Designing a nanobody against a DUF600 family protein

Target sequence: MQKQFEILNDICKIFYENLFKFDKIIYVYKFNPEEDWVGTRMTIFLNEEKIASNFSSEIKDRISNLSQKLHDEMQSHTGGDWRKFTLTINEERKAKTEFIYEIQSCMDEFKN

Starting nanobody, numbered sequentially along the chain like the target: EVQLVESGGGLVQAGGSLRLSCVASGIISADSAMAWYRQPPGNERDWVATIYEDLMMYADSVKGRFTVSRDNAKNTLYLQMNSLEPEDTATYYCWDDENRIWGQGTLVTVSS

A model of the two together, with the target as the first chain:
């Protein structure tokens, strides 16, 4: 239990260290090990507008690797196997998490 | 007529990095999905990564090591490949889902 919160704090800290100002961050990590893929989405709002992050590939990799580590840690302690994780951080640096256990489909969602 | 031209392949030692580029010679919609595939010698073409707007998806074999990105102003798709392994040896192809076209490929060879 304590280790999953440490991992979550590490993820949040990467955002805080690499964004100078934001109203809201929404990060999504989803995966399907049976179909062998991982999907991520990062949305940052400032002044009610979506802005681009200037995160390097190394920073993006670090966030996704920590997200997988979070899953593995939670699964090892609870037996639960979530397939989608959403992290929302507001401008007061209050973080909310949501875990979705349904099997995810990604590639076919975006045809048409 | 749209054409895709990949570049950036070469010979690299294991643990090294390469950045592939795929330049489109025509109009591709900003909301079209673009992808990287690879064909190892003597094997079938395997999906590697897809980008669609701010969604990025990766095959499990490359997650945490490869990052797909896109510069719409330059009509260019990128694949940053880090921590390369001999199993990453393949011809890498760019795919544009809107026009359903492949590039000619760029060879990546990773020596041990």
């Amino acid at each position: 239990m304590q280790k999953q919160f440490e991992i979550l704090n590490d993820i949040c800290k990467i955002f805080y260290e690499n964004l100078f100002k934001f109203d809201k961050i929404i990060y999504v990590y989803k995966f399907n090990p049976e179909e062998d893929w991982v999907g991520t989405r990062m949305t940052i709002f400032l002044n009610e507008e979506k802005i681009a992050s200037n995160f390097s590939s190394e920073i993006k990799d670090r966030i996704s690797n920590l997200s997988q580590k979070l899953h593995d840690e939670m699964q090892s302690h609870t037996g639960g196997d979530w397939r989608k994780f959403t992290l929302t951080i507001n401008e007061e640096r209050k973080a909310k998490t949501e875990f979705i256990y349904e099997i995810q489909s990604c590639m076919d969602e975006f045809k048409n | 007529e749209v054409q895709l031209v990949e570049s950036g392949g070469g010979l690299v030692q294991a643990g090294g990095s390469l950045r592939l580029s795929c330049v489109a010679s025509g109009i591709i919609s900003a909301d079209s999905a673009m992808a990287w595939y690879r064909q190892p010698p003597g094997n079938e073409r395997d999906w590697v990564a897809t980008i669609y707007e701010d969604l990025m998806m990766y095959a499990d074999s490359v997650k945490g090591r490869f990052t797909v990105s896109r510069d719409n102003a330059k009509n260019t798709l990128y694949l940053q490949m880090n921590s390369l392994e001999p199993e990453d040896t393949a011809t890498y192809y760019c795919w544009d889902d809107e026009n359903r076209i492949w590039g000619q490929g760029t060879l990546v060879t990773v020596s041990s």

Every structure and every effect on binding described here comes from computation, not from experiment.

Trial 1. Q: The A33I variant, changed in CDR1, and the starting nanobody are predicted to bind about equally. True or false? A: False; the variant is predicted to bind better. The starting design cannot be placed reliably on the target, whereas the variant settles with I33 against target F110. The larger, branched side chain probably offers that aromatic ring a nonpolar surface that alanine is too short to supply. The A33I variant becomes the current lead.

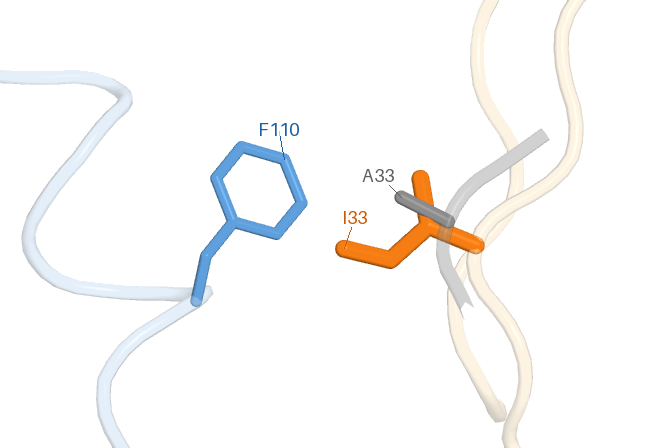
A33I near target F110, with the old side chain in gray, the new one in orange and target residues in blue. In every panel, a dashed line is a polar contact in that particular model; only those that persist from model to model count as bonds in the text.

Trial 2. Q: What happens to predicted binding with the CDR2 replacement Y52L? A: It goes down. Binder Y52 lies against target E109 and F110, while leucine keeps only the contact with F110. Nonpolar character alone seems insufficient here, perhaps because it takes a broad ring to span both helix residues. The current lead keeps Y52.

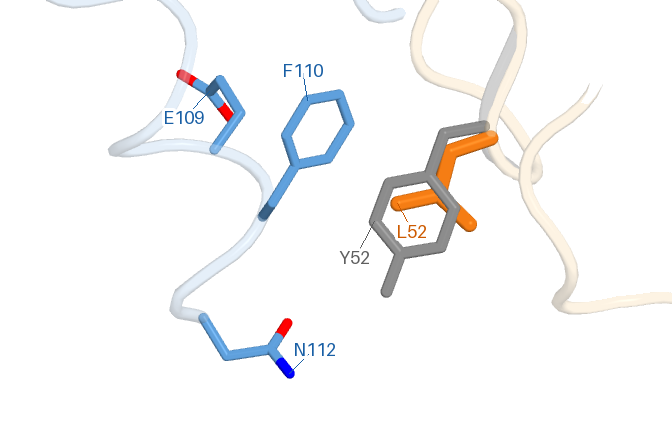
Y52L with target E109, F110 and N112.

Trial 3. Q: Suppose someone swaps in Y52S. Is that a predicted upgrade for binding? A: No, a downgrade. Serine retains a hydroxyl group but has no lasting contact with the target, giving up both E109 and F110. Elsewhere, binder L55 meets target R41 and binder K63 forms a hydrogen bond to target Q68, but these gains apparently do not make up for the missing ring. Y52 stays.

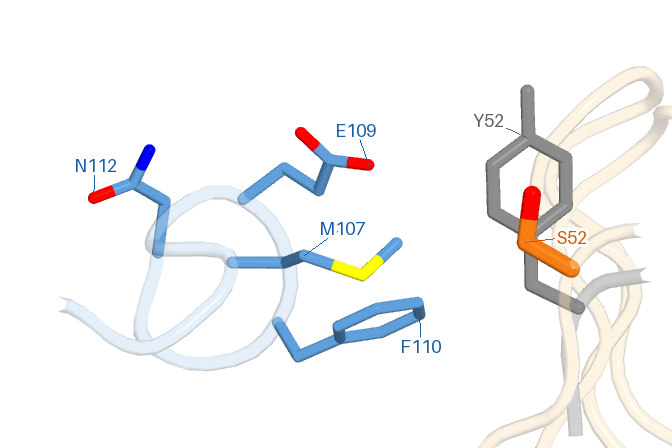
Y52S with target M107, E109, F110 and N112.

Trial 4. Q: True or false: Y58L in CDR2 leaves predicted binding about where it is in the current lead? A: False; the variant is expected to bind better. Tyrosine and leucine both hydrogen-bond backbone to backbone with V38, on a target strand, an interaction that needs no particular side chain. The only other change is that binder M57 loses touch with target G39, so the contacts do not explain the gain. Y58L joins A33I in the current lead.

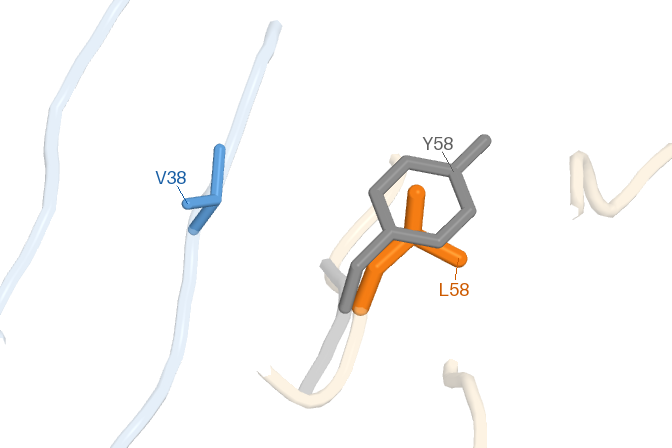
Y58L beside target V38.

Trial 5. Q: How does predicted binding respond to I33F in CDR1? A: It falls. Phenylalanine rests against target F110 just as isoleucine does, but binder L55 loses its own contact with F110, while binder M57 regains target G39. One reading is that position 33 benefits from more bulk than alanine, yet a full ring disturbs how neighboring residues fit around F110. I33 is retained.

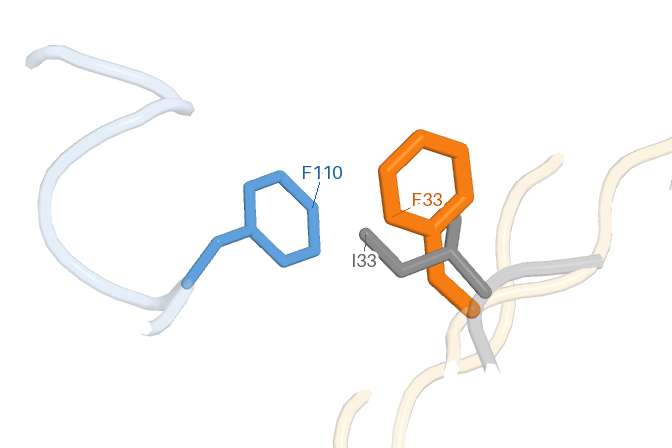
I33F beside target F110.

Trial 6. Q: Would swapping in L55R, in CDR2, be an upgrade for predicted binding? A: No, a large downgrade. Binder L55 sits against target E109 and F110, and with arginine the nanobody no longer finds a reliable position on the target. Although E109 might look like a partner for a positive charge, target K30 and R41 are also nearby. Repulsion from them is a plausible cause, though there is no dependable structure to confirm it. The current lead keeps L55.

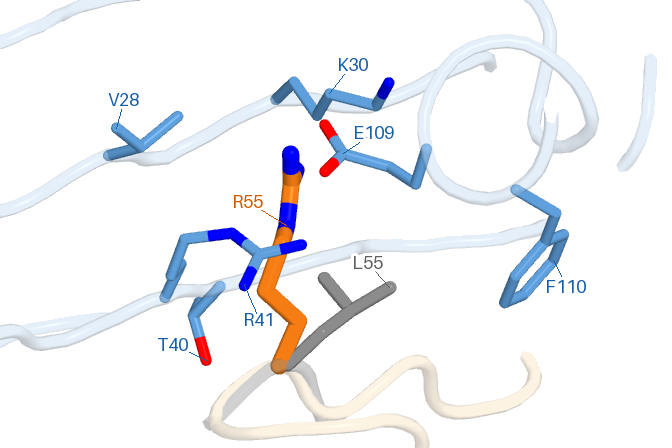
L55R, with the variant laid onto the earlier design's pose, among target K30, R41, E109 and F110.

Trial 7. Q: The L55Y variant and the current lead are predicted to bind about equally. True or false? A: True, about equally. Tyrosine keeps leucine's contacts with target E109 and F110 and extends to G39, T40 and R41 on the strand, while binder Y52 picks up E109. The site seems to have room for a large uncharged side chain, but touching more of the target brings no clear benefit. L55Y is not carried forward.

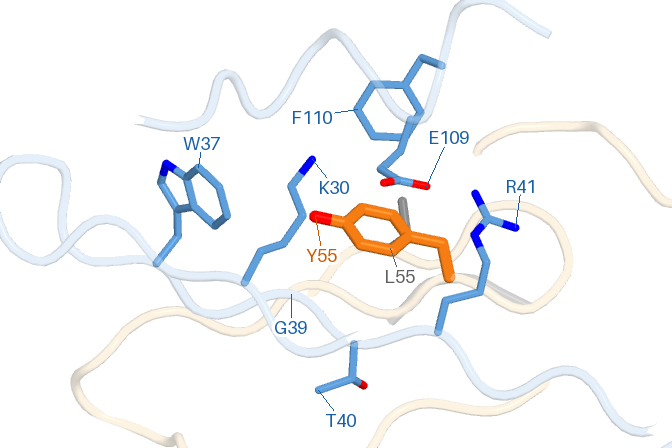
L55Y with target G39, T40, R41, E109 and F110.

Trial 8. Q: What does the CDR2 replacement D54N do to predicted binding? A: It lowers it sharply. Binder D54 lies against target R41, forms salt bridges with R41 and K50, and hydrogen-bonds to T43. Asparagine has nearly the same shape, still touches R41, and hydrogen-bonds to R41, T43 and the backbone of M42. Being neutral, however, it cannot form the salt bridges, which suggests that negative charge is what this positive patch rewards. D54 stays.

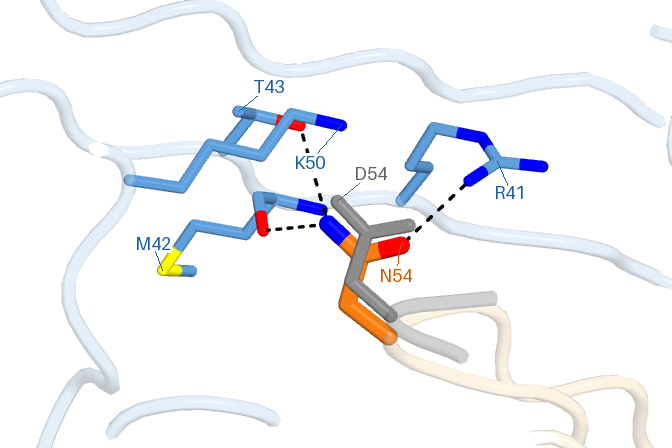
D54N with target R41, M42, T43 and K50.

Trial 9. Q: Suppose A59G is introduced in CDR2. Is that a predicted upgrade? A: No, a downgrade. Alanine only grazes target D36, and glycine only grazes D36 and W37. Around it, binder D60 loses contact with target W37, binder L55 trades target F110 for G39, and binder Y52 gains target E109. Removing the side chain may make this stretch too flexible to sit well against the target. The current lead keeps A59.

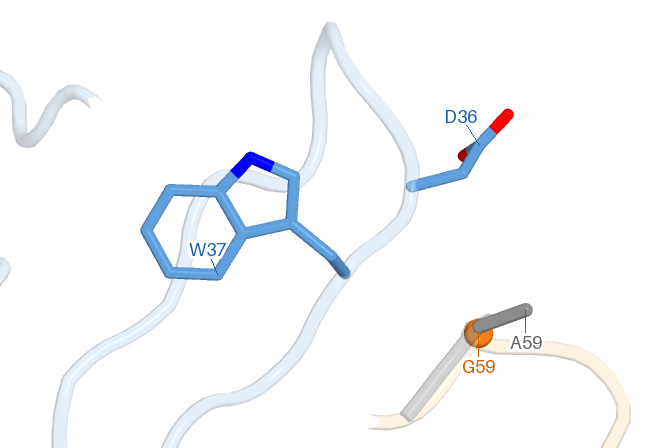
A59G near target D36 and W37.

Trial 10. Q: True or false: the D54L variant is expected to bind about as well as the current lead? A: False; it is expected to bind far worse. The variant has no dependable placement on the target. Leucine can reproduce neither aspartate's salt bridges with target R41 and K50 nor its hydrogen bond to T43, and a greasy side chain is probably a poor match for such polar surroundings. D54L is dropped.

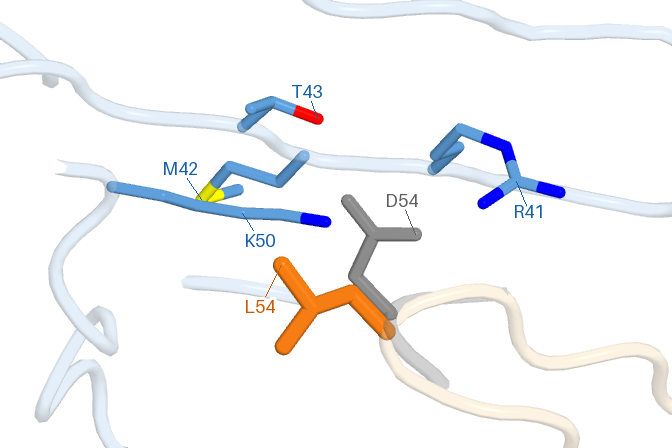
D54L, with the variant laid onto the earlier design's pose, near target R41, M42, T43 and K50.

Trial 11. Q: What happens to predicted binding with M56E in CDR2? A: It goes up. Glutamate preserves methionine's backbone hydrogen bond with the backbone of target T40 and adds a salt bridge to K60, on a target helix. Binder L55 also shifts from target F110 to G39. The new charge pair is the likeliest source of the gain, since it comes without sacrificing the strand pairing. M56E enters the current lead alongside A33I and Y58L.

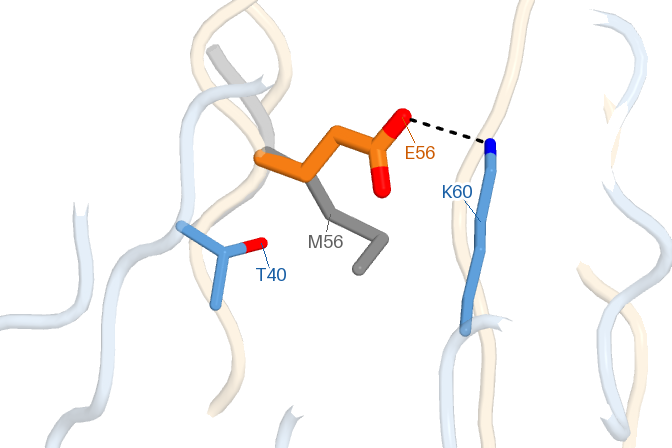
M56E with target T40 and K60.

Trial 12. Q: Suppose someone now swaps in E56W. Would predicted binding improve? A: No, it would decline. Tryptophan keeps the backbone bond to target T40 and lies across T40, M42 and K60, but the salt bridge is gone. Binder D54 gains a backbone hydrogen bond with target M42, binder M57 touches target G39, and binder L55 moves from G39 back to F110. All this added contact seems to be worth less than an opposite charge facing K60. E56 stays.

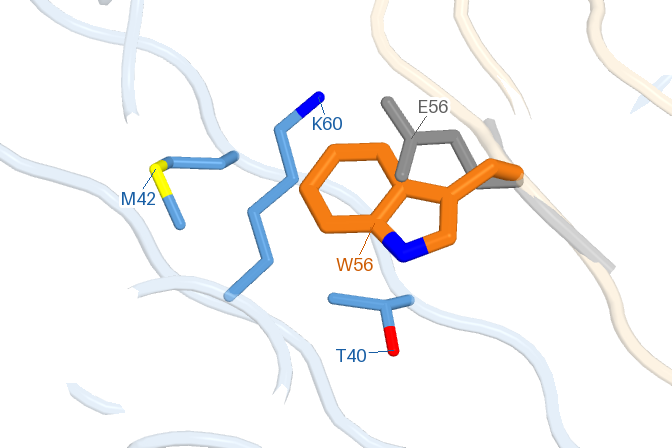
E56W with target T40, M42 and K60.

Trial 13. Q: The D54V variant and the current lead are predicted to bind about equally. True or false? A: False; the variant is predicted to bind far worse. With valine, the model cannot settle on a binding position, and the side chain has no way to replace aspartate's bonds to target R41, K50 and T43. Asparagine, leucine and valine differ in shape and polarity, but all lack a negative charge, which points to charge as the common cause. D54 is retained.

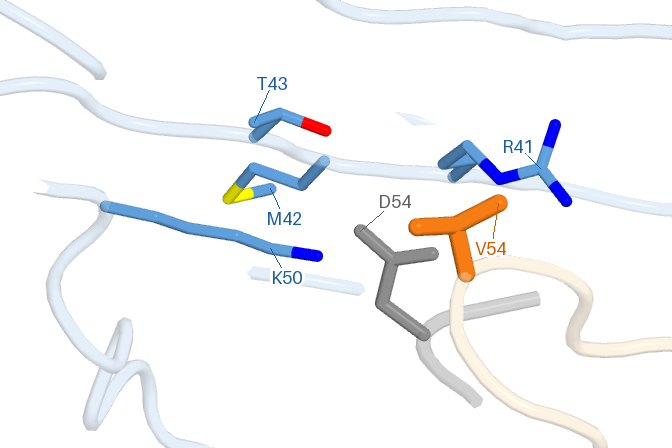
D54V, with the variant laid onto the earlier design's pose, near target R41, M42, T43 and K50.

Trial 14. Q: How does A59H in CDR2 affect predicted binding? A: It raises it. Alanine merely brushes target D36 and W37, whereas histidine makes firm contact with D36. Its polar ring probably suits the acidic neighbor and covers surface that alanine and glycine cannot reach, although no hydrogen bond or salt bridge appears. A59H is added to the current lead.

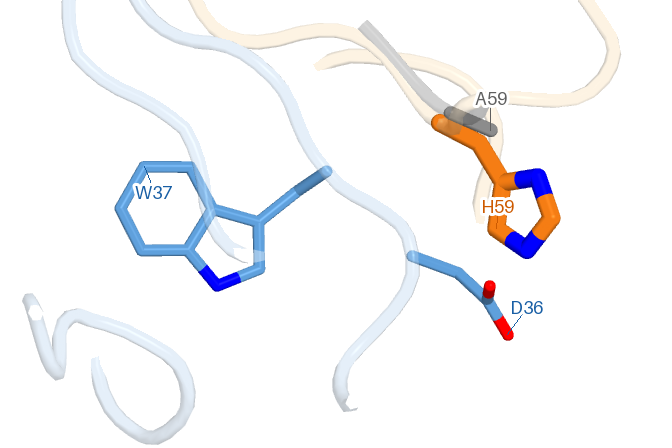
A59H near target D36 and W37.

Trial 15. Q: Would swapping in L55M be a predicted upgrade? A: No, more of a wash. Binder L55 by now lies against target K30, G39, T40 and R41, and methionine touches the same residues. Binder D54 loses its salt bridge to target R41 with no clear net cost, so that particular bridge may be less critical than having the charge in the patch. As with tyrosine, an uncharged substitute at 55 seems acceptable. The current lead keeps L55.

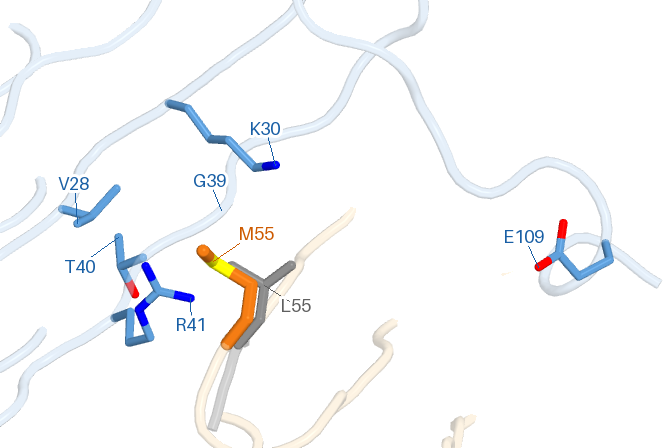
L55M with target K30, G39, T40 and R41.

Trial 16. Q: True or false: M57E in CDR2 leaves predicted binding about level with the current lead? A: False; the variant is predicted to bind far worse. Binder M57 nestles against target W37 and C106. Glutamate keeps C106, touches G39 and forms a salt bridge with K30, but loses W37. Binder K63 also gains a hydrogen bond to target Y29, while binder L55 loses target G39. The new polar bonds probably cannot repay the cost of putting a charge in a largely nonpolar spot and giving up the tryptophan contact. M57 stays.

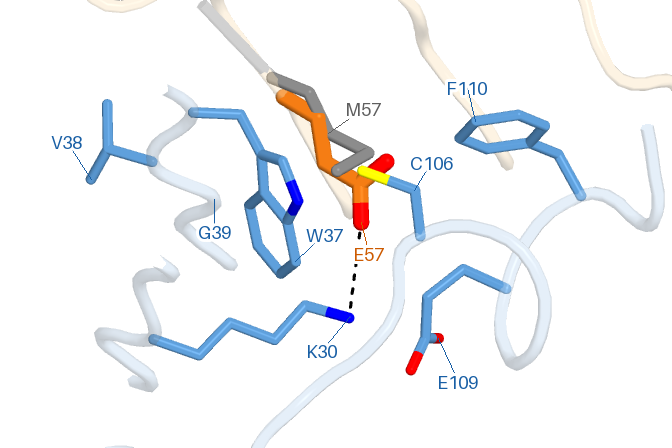
M57E with target K30, W37, G39 and C106.

The best design overall carries A33I, Y58L, M56E and A59H. It is predicted to bind far better than the starting nanobody, and its modelled interface is a confident one.

Final sequence: EVQLVESGGGLVQAGGSLRLSCVASGIISADSIMAWYRQPPGNERDWVATIYEDLEMLHDSVKGRFTVSRDNAKNTLYLQMNSLEPEDTATYYCWDDENRIWGQGTLVTVSS

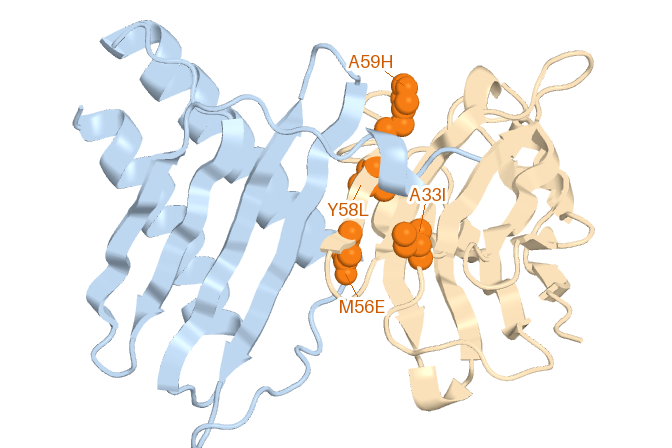
The whole final complex, with the target in pale blue, the binder in pale orange and the side chains that differ from the start as orange spheres.

What does this target want from a binder? The predictions favor a CDR2 that runs along the target's strand, with binder E56, L58 and the adjoining framework residue D60 pairing through their backbones with target T40, V38 and D36. They favor aspartate at binder 54, facing target R41 and K50, and glutamate at 56, facing target K60. Between these, position 55 accepts leucine, methionine or tyrosine, while 57 does best with methionine against target W37 and C106.

The predictions also prefer tyrosine at binder 52 near target E109, leucine over tyrosine at 58, and histidine at 59 against target D36. Isoleucine is the best residue tried at 33, although its early contact with target F110 does not persist in the final model. Untested supporting contacts come from binder W47 on target W37, binder T50 on target F110, binder K63 on target V38, and binder T67 and Q80 on the target helix around S57.

The replacements to avoid, by these predictions, are above all a neutral residue at 54, arginine at 55 and glutamate at 57. Smaller side chains at 52, phenylalanine at 33, tryptophan at 56 and glycine at 59 are also disfavored. Extra contacts, even a salt bridge, are not enough on their own: the favored side chains match the charge and character of the patch they face.